The target was an HTH merR-type domain-containing protein.

Target sequence: MKEPRIAVSTGKIDKRTLNGNNGTRRGKDKKPRKRKTGYYVLKDEVRAGLRARLDIIREYYGTQAEMCRRLGVTHQTIQQWRKRGMISASGAERVHRDYKRQGCKGYRASFCRPDLRFDSNGKALNRKCDRREMLRVVKESDFADSTKS

Starting minibinder sequence: MPSKEELEKFREKLDYAGFELSLLHNKLKILKRKPEKMSKEEIEEILKRLKEKKDKYLEIFKDEEKFKSYVEEFKKIAEEIIEEAEEILKKL

Structure prediction before any mutation:
Amino acid sequence: MKEPRIAVSTGKIDKRTLNGNNGTRRGKDKKPRKRKTGYYVLKDEVRAGLRARLDIIREYYGTQAEMCRRLGVTHQTIQQWRKRGMISASGAERVHRDYKRQGCKGYRASFCRPDLRFDSNGKALNRKCDRREMLRVVKESDFADSTKS
Amino acid sequence: MPSKEELEKFREKLDYAGFELSLLHNKLKILKRKPEKMSKEEIEEILKRLKEKKDKYLEIFKDEEKFKSYVEEFKKIAEEIIEEAEEILKKL
């Protein structure tokens, strides 16, 4: 299936800007760990859109049992996605592989997570959004009793 | 030549459109695996939705002159899936 990609060769046009962002390896050692003012989260409308896309994906599979079987995930994994309000990056990779296995046309991995970037094989290139228009700054004043940081 | 921002905005719309076609195509493929359980009504509903999505997105994309080749590819894919559904319907 020939899905048009951004005019870059592998869909990695912003990979350089993603390399240190969020430090996927460091998992916990980026700024958010000590949470100061100014760290970034997805805007509410983006999060609502991710939830709607998850609902569409679930409706597509028809039943949760079929979704589990096709994607190779547990019922609990799908419930975790629903609680979070978005499919995980690895889940998006699984949907991509499932559609390729089915021979379906039109699929693009970025549908599942438009906030992330994917290569032409459907592998996620980042685990945290780097698109400024989808993010807002969160400050301590945004929480009634902040503390988790 | 479109800017990076223009390309990202167009890609998001195209991704959504393509995924909706894929959803319907997969439903069709699932039904094809069990043809004795397939009903005309299910295929007709899929076909109706395919045509609606094709027309909807072609209208949304009608002024995307910088991305015409992508729009043409989307249209071709939609038409191929529609033809597949119509062929099945003729056999029922």

All structures and binding outcomes described here were predicted from modelled interfaces rather than measured.

## Mutant 1

Changing binder aspartate 15 to glutamate and serine 22 to threonine likely made the complex far looser than with the starting design, the first parent. On binder helix 1, Asp15 had formed a salt bridge with target Arg108 and a hydrogen bond with Ser110, while Ser22 had hydrogen-bonded to the target backbone at Lys105 and Tyr107. The mutant could not be placed reliably, but its larger side chains may have disrupted this polar geometry.

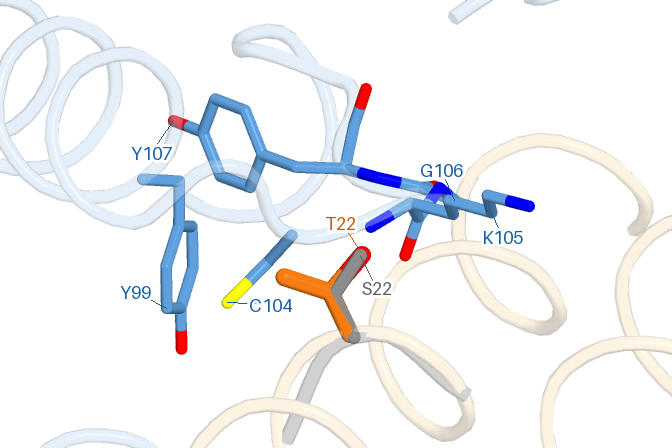
Serine 22 to threonine is overlaid on the parent's pose, with the old side chain gray, the new one orange and target residues, including Tyr99, Lys105 and Tyr107, blue. Only one of the repeated predictions is pictured each time, with dashes for its possible hydrogen bonds; some don't hold up in repeat predictions, and the text doesn't count them.

## Mutant 2

Versus the parent, the mutant combining histidine 25 to tyrosine and glutamate 73 to arginine was predicted to bind more weakly. Binder His25 had hydrogen-bonded to the backbone of target Lys105, whereas Glu73, on helix 3, had no persistent contact. Losing histidine was thus the likelier cause, although no dependable pose emerged.

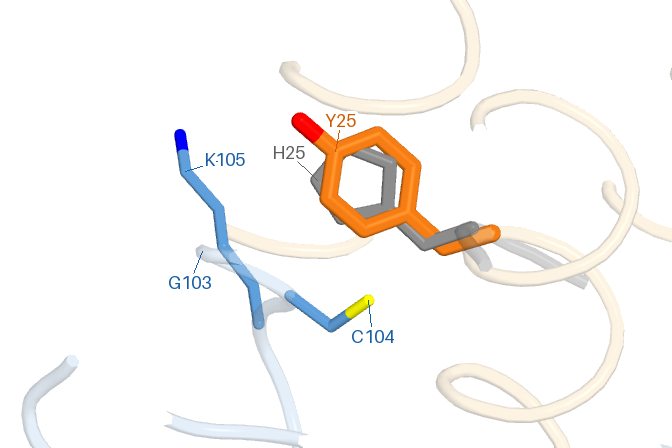
Histidine 25 to tyrosine is overlaid on the parent's pose beside target Gly103, Cys104 and Lys105.

## Mutant 3

According to the model, changing methionine 1 to serine, leucine 23 to methionine and asparagine 26 to arginine increased binding, and this mutant became the parent. Binder Asn26 had contacted only target Tyr60. The longer arginine also reached Tyr61 and Cys104, hydrogen-bonded to Gln102 and formed a salt bridge with Glu66, despite approaching the like-charged Arg70.

Binder Met23 retained target Tyr60 but lost Ile56, and Ser1 made no lasting contact. The pose shifted, and binder Glu8 lost its salt bridge with target Arg117. Arginine's reach plausibly explained the gain, though it was not tested alone.

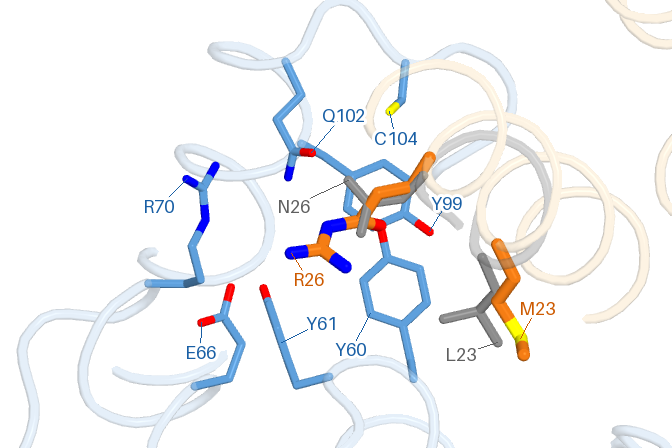
Asparagine 26 to arginine and leucine 23 to methionine are shown with target Tyr60, Tyr61, Glu66 and Gln102.

## Mutant 4

The complex bearing tyrosine 16 to valine, glutamate 20 to valine and arginine 33 to asparagine was predicted to be far looser than the parent's. Binder Tyr16 had rested against target Ile6, Ile56 and Phe111, but valine only grazed Arg53 and Phe111. The other substitutions removed close approaches between like charges, so lost aromatic packing seemed the main cost.

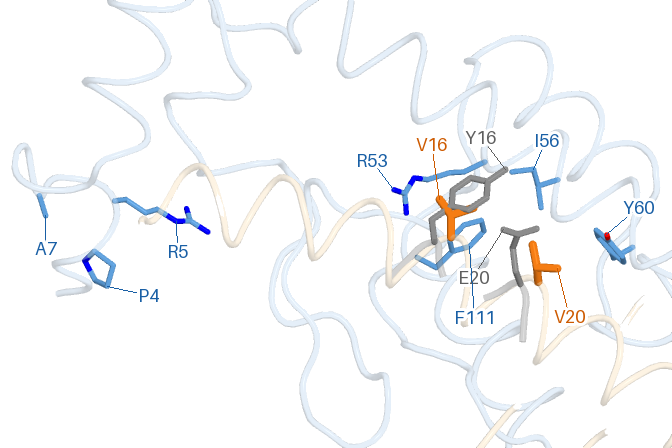
Tyrosine 16 to valine and glutamate 20 to valine are shown with target Arg53, Ile56 and Phe111.

## Mutant 5

With aspartate 15 to phenylalanine, phenylalanine 19 to asparagine and arginine 26 to lysine, the mutant was expected to be a much weaker binder than the parent. Its placement was uncertain. Binder Phe19 had occupied a hydrophobic patch including target Ile56, Ile57, Tyr107 and Phe111, which presumably suited asparagine poorly, and phenylalanine could not replace the polar bonds of binder Asp15.

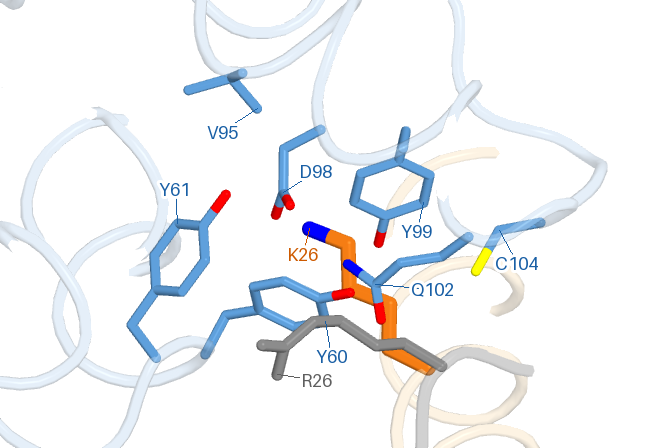
Arginine 26 to lysine is overlaid on the parent's pose beside target Tyr60, Gln102 and Cys104.

## Mutant 6

In the model, arginine 11 to leucine with tyrosine 16 to tryptophan increased binding, and both were carried forward. Binder Arg11 had lain near target Arg131, whereas the neutral leucine merely brushed Arg108. Binder Trp16 kept target Ile56 and Phe111 as partners, and Asp15 gained packing against target Ser110. Reduced repulsion, the broader ring or both may have helped.

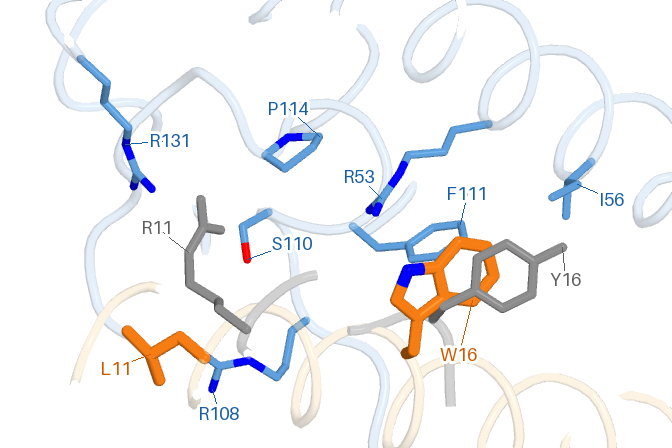
Tyrosine 16 to tryptophan and arginine 11 to leucine are shown with target Ile56, Arg108, Phe111 and Arg131.

## Mutant 7

Changing histidine 25 to arginine and lysine 29 to histidine gave a far looser predicted complex, with no reliable pose. Binder His25 had lain against target Cys104 and Lys105, and Lys29 against target Gly103. As in mutant 2, a larger residue at position 25 may have failed to preserve the backbone hydrogen bond.

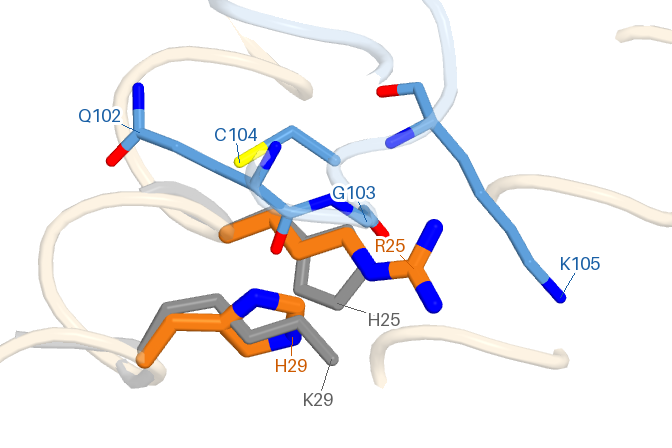
Histidine 25 to arginine and lysine 29 to histidine are overlaid on the parent's pose beside target Gly103, Cys104 and Lys105.

## Mutant 8

Relative to the parent, the mutant carrying aspartate 15 to tyrosine and methionine 23 to tyrosine was predicted to bind far more weakly. Binder Met23 had contacted target Tyr60, and Asp15 had paired with target Arg108. The pose was unresolved, but lost charge pairing and crowding by two rings were plausible causes.

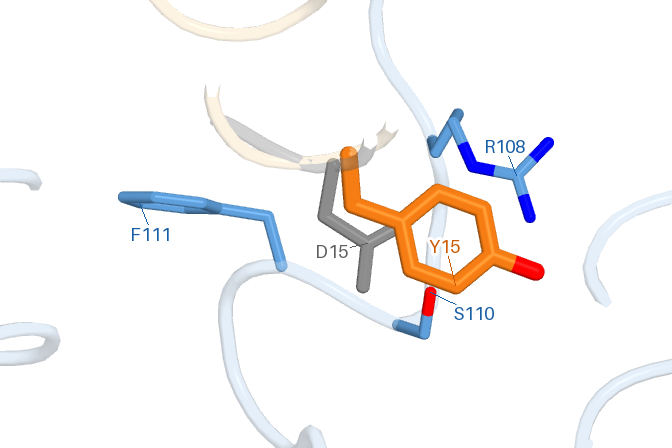
Aspartate 15 to tyrosine is overlaid on the parent's pose beside target Arg108, Ser110 and Phe111.

## Mutant 9

Together, glutamate 8 to aspartate, leucine 21 to alanine and isoleucine 81 to alanine greatly decreased modelled binding and left the pose uncertain. Binder Glu8 had sat near the like-charged target Glu133. Ile81, on binder helix 3, had supported target Lys105, which Leu21 touched lightly. The alanines may have removed this support or loosened the binder's own fold.

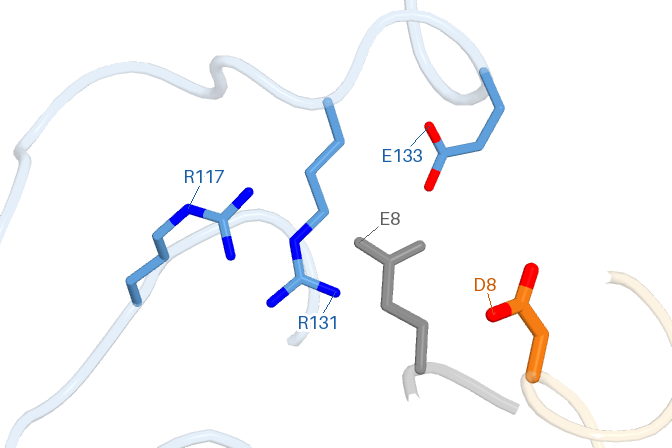
Glutamate 8 to aspartate is overlaid on the parent's pose beside target Arg117, Arg131 and Glu133.

## Mutant 10

The complex with leucine 11 to alanine, phenylalanine 19 to aspartate, leucine 21 to proline and arginine 26 to glutamine was expected to be far looser than the parent's. No trustworthy pose was obtained. Possible causes included a charge facing the target's hydrophobic patch, a proline distorting binder helix 1 and shorter reach from position 26.

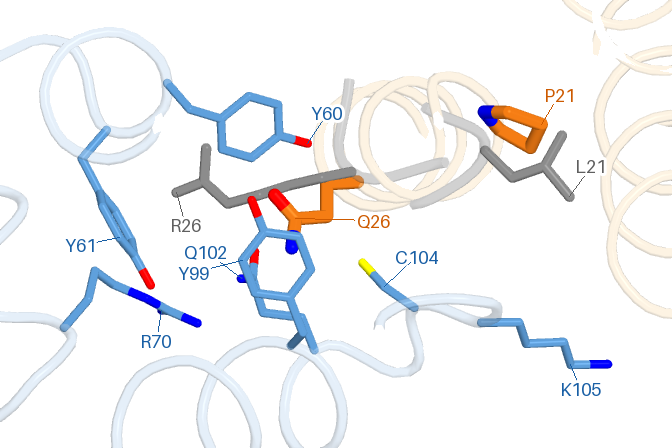
Arginine 26 to glutamine and leucine 21 to proline are overlaid on the parent's pose beside target Tyr60, Gln102 and Lys105.

## Mutant 11

Versus the parent, glutamate 12 to lysine, leucine 14 to alanine and isoleucine 77 to valine produced a much weaker predicted binder. All three positions lost their target partners: Arg53 for Glu12, Arg108 for Leu14, and Lys105 and Gly106 for Ile77. The pose shifted, and binder Arg26 left target Tyr60. Reversing a salt-bridging charge and shortening two hydrophobic side chains could each have contributed.

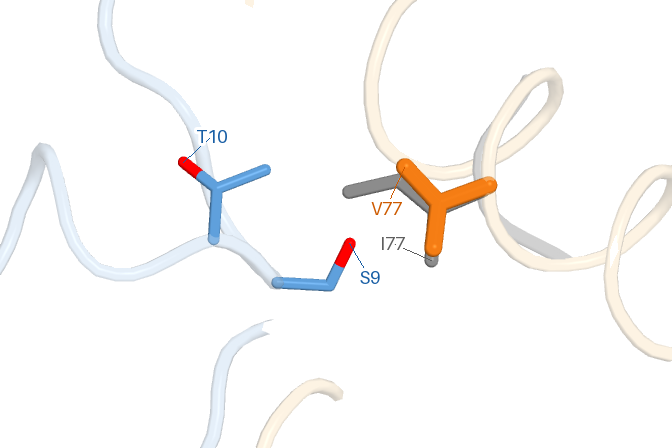
Isoleucine 77 to valine is shown near target Ser9 and Thr10, with the parent overlaid on the mutant's pose.

## Mutant 12

According to the model, tryptophan 16 to leucine with arginine 26 to glycine sharply decreased binding. Binder Leu16 met target Ala52, Arg53 and Ile56 but lost Phe111, and Gly26 made only glancing contacts. In the shifted pose, binder Asp15 lost its hydrogen bond to target Ser110. New packing by binder Phe19 and Glu20 apparently did not compensate.

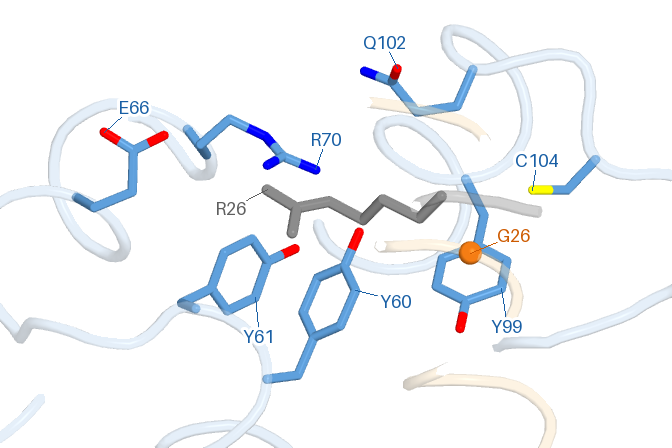
Arginine 26 to glycine is shown with target Tyr60, Tyr99, Gln102 and Cys104.

## Mutant 13

With aspartate 15 to lysine, glycine 18 to threonine and arginine 26 to asparagine, the computed complex was far looser and its arrangement uncertain. Binder Lys15 may have repelled target Arg108, while Thr18 may have crowded the target's Lys105–Tyr107 loop, which glycine had just skimmed. Asparagine also lacked arginine's reach.

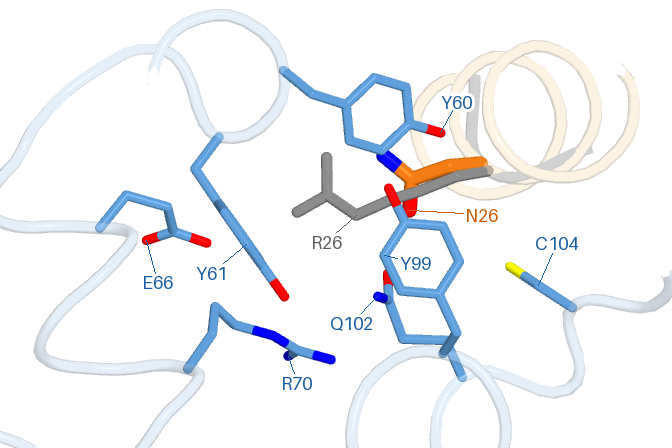
Arginine 26 to asparagine is overlaid on the parent's pose beside target Tyr60, Tyr61 and Gln102.

## Mutant 14

The mutant combining glutamate 8 to aspartate, methionine 23 to glutamate, aspartate 63 to asparagine and isoleucine 88 to valine was predicted to bind more strongly than the parent, and replaced it. Binder Asp8 formed a salt bridge with target Arg131, though it remained near Glu133. Binder Glu23 gave up target Tyr60 for a light contact with Tyr99, and Arg26 no longer approached target Arg70.

The binder's Asn63, in a loop, and Val88, on helix 3, made no persistent target contacts. The new salt bridge was a plausible contributor, but Asp8 had also appeared in mutant 9, so any benefit was not enough to offset the alanines there.

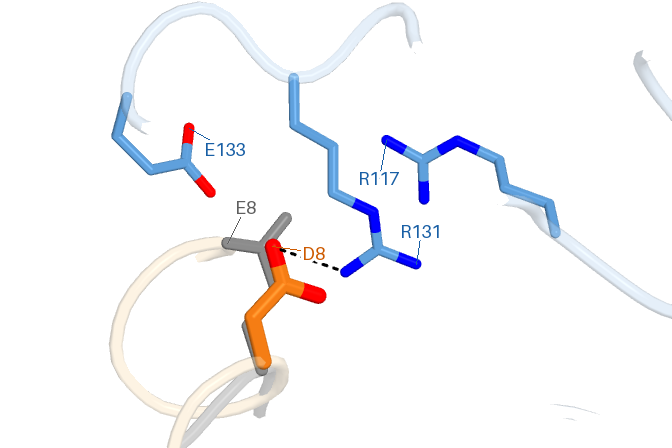
Glutamate 8 to aspartate is shown with target Arg117, Arg131 and Glu133.

## Mutant 15

In the model, changing leucine 14 to isoleucine, tryptophan 16 to tyrosine, arginine 26 to leucine and phenylalanine 67 to asparagine greatly decreased binding. Binder Ile14 lost target Arg108, Tyr16 retained only target Phe111, and Asp15 lost packing against target Ser110 and Phe111. Binder Leu26 kept arginine's partners, and loop residue 67 remained off the interface, so the contacts pointed to positions 14 to 16, without excluding an effect on folding.

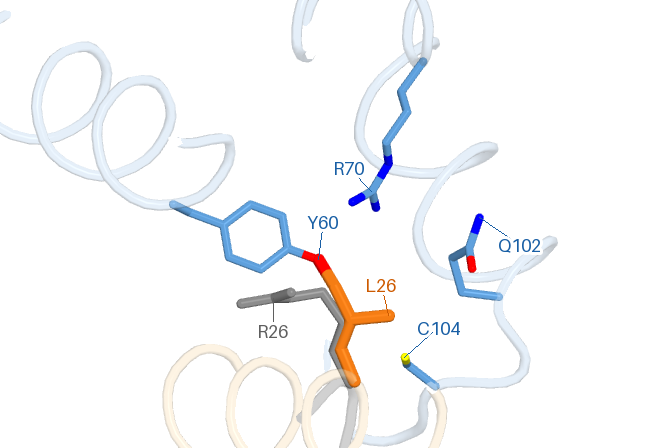
Arginine 26 to leucine is shown with target Tyr60, Gln102 and Cys104.

## The resulting design and the target's preferences

Mutant 14 was the best design, with far stronger predicted binding than the start. It also carried the substitutions of mutants 3 and 6, except that glutamate had superseded Met23.

Final sequence: SPSKEELDKFLEKLDWAGFELSELHRKLKILKRKPEKMSKEEIEEILKRLKEKKDKYLEIFKNEEKFKSYVEEFKKIAEEIIEEAEEVLKKL

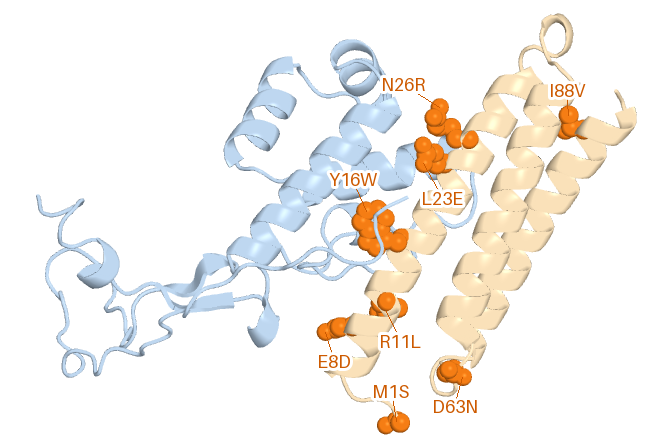
The final complex is shown with the target pale blue, the binder pale orange and side chains differing from the start as orange spheres.

Because substitutions were always combined, individual preferences remained inferences. The predictions favored an interface carried by binder helix 1, with aromatic Trp16 and Phe19 covering target Ile56 and Phe111, and acidic Asp8, Glu12 and Asp15 pairing with target Arg131, Arg53 and Arg108, respectively. Nearby, they favored leucine at binder positions 11 and 14. Along the target's Gly103–Tyr107 loop, they favored the binder's small Gly18 and Ser22 and hydrogen-bonding His25, with its long Arg26 extending to target Tyr60 and Gln102. From binder helix 3, hydrophobic Ile77 and Ile81 and acidic Glu80 held target Lys105.

The predictions disfavored mutants that replaced binder Asp15, His25 or Arg26, removed the rings at positions 16 or 19, enlarged residues 18 or 22, shortened the isoleucines at 77 or 81, or put proline into helix 1.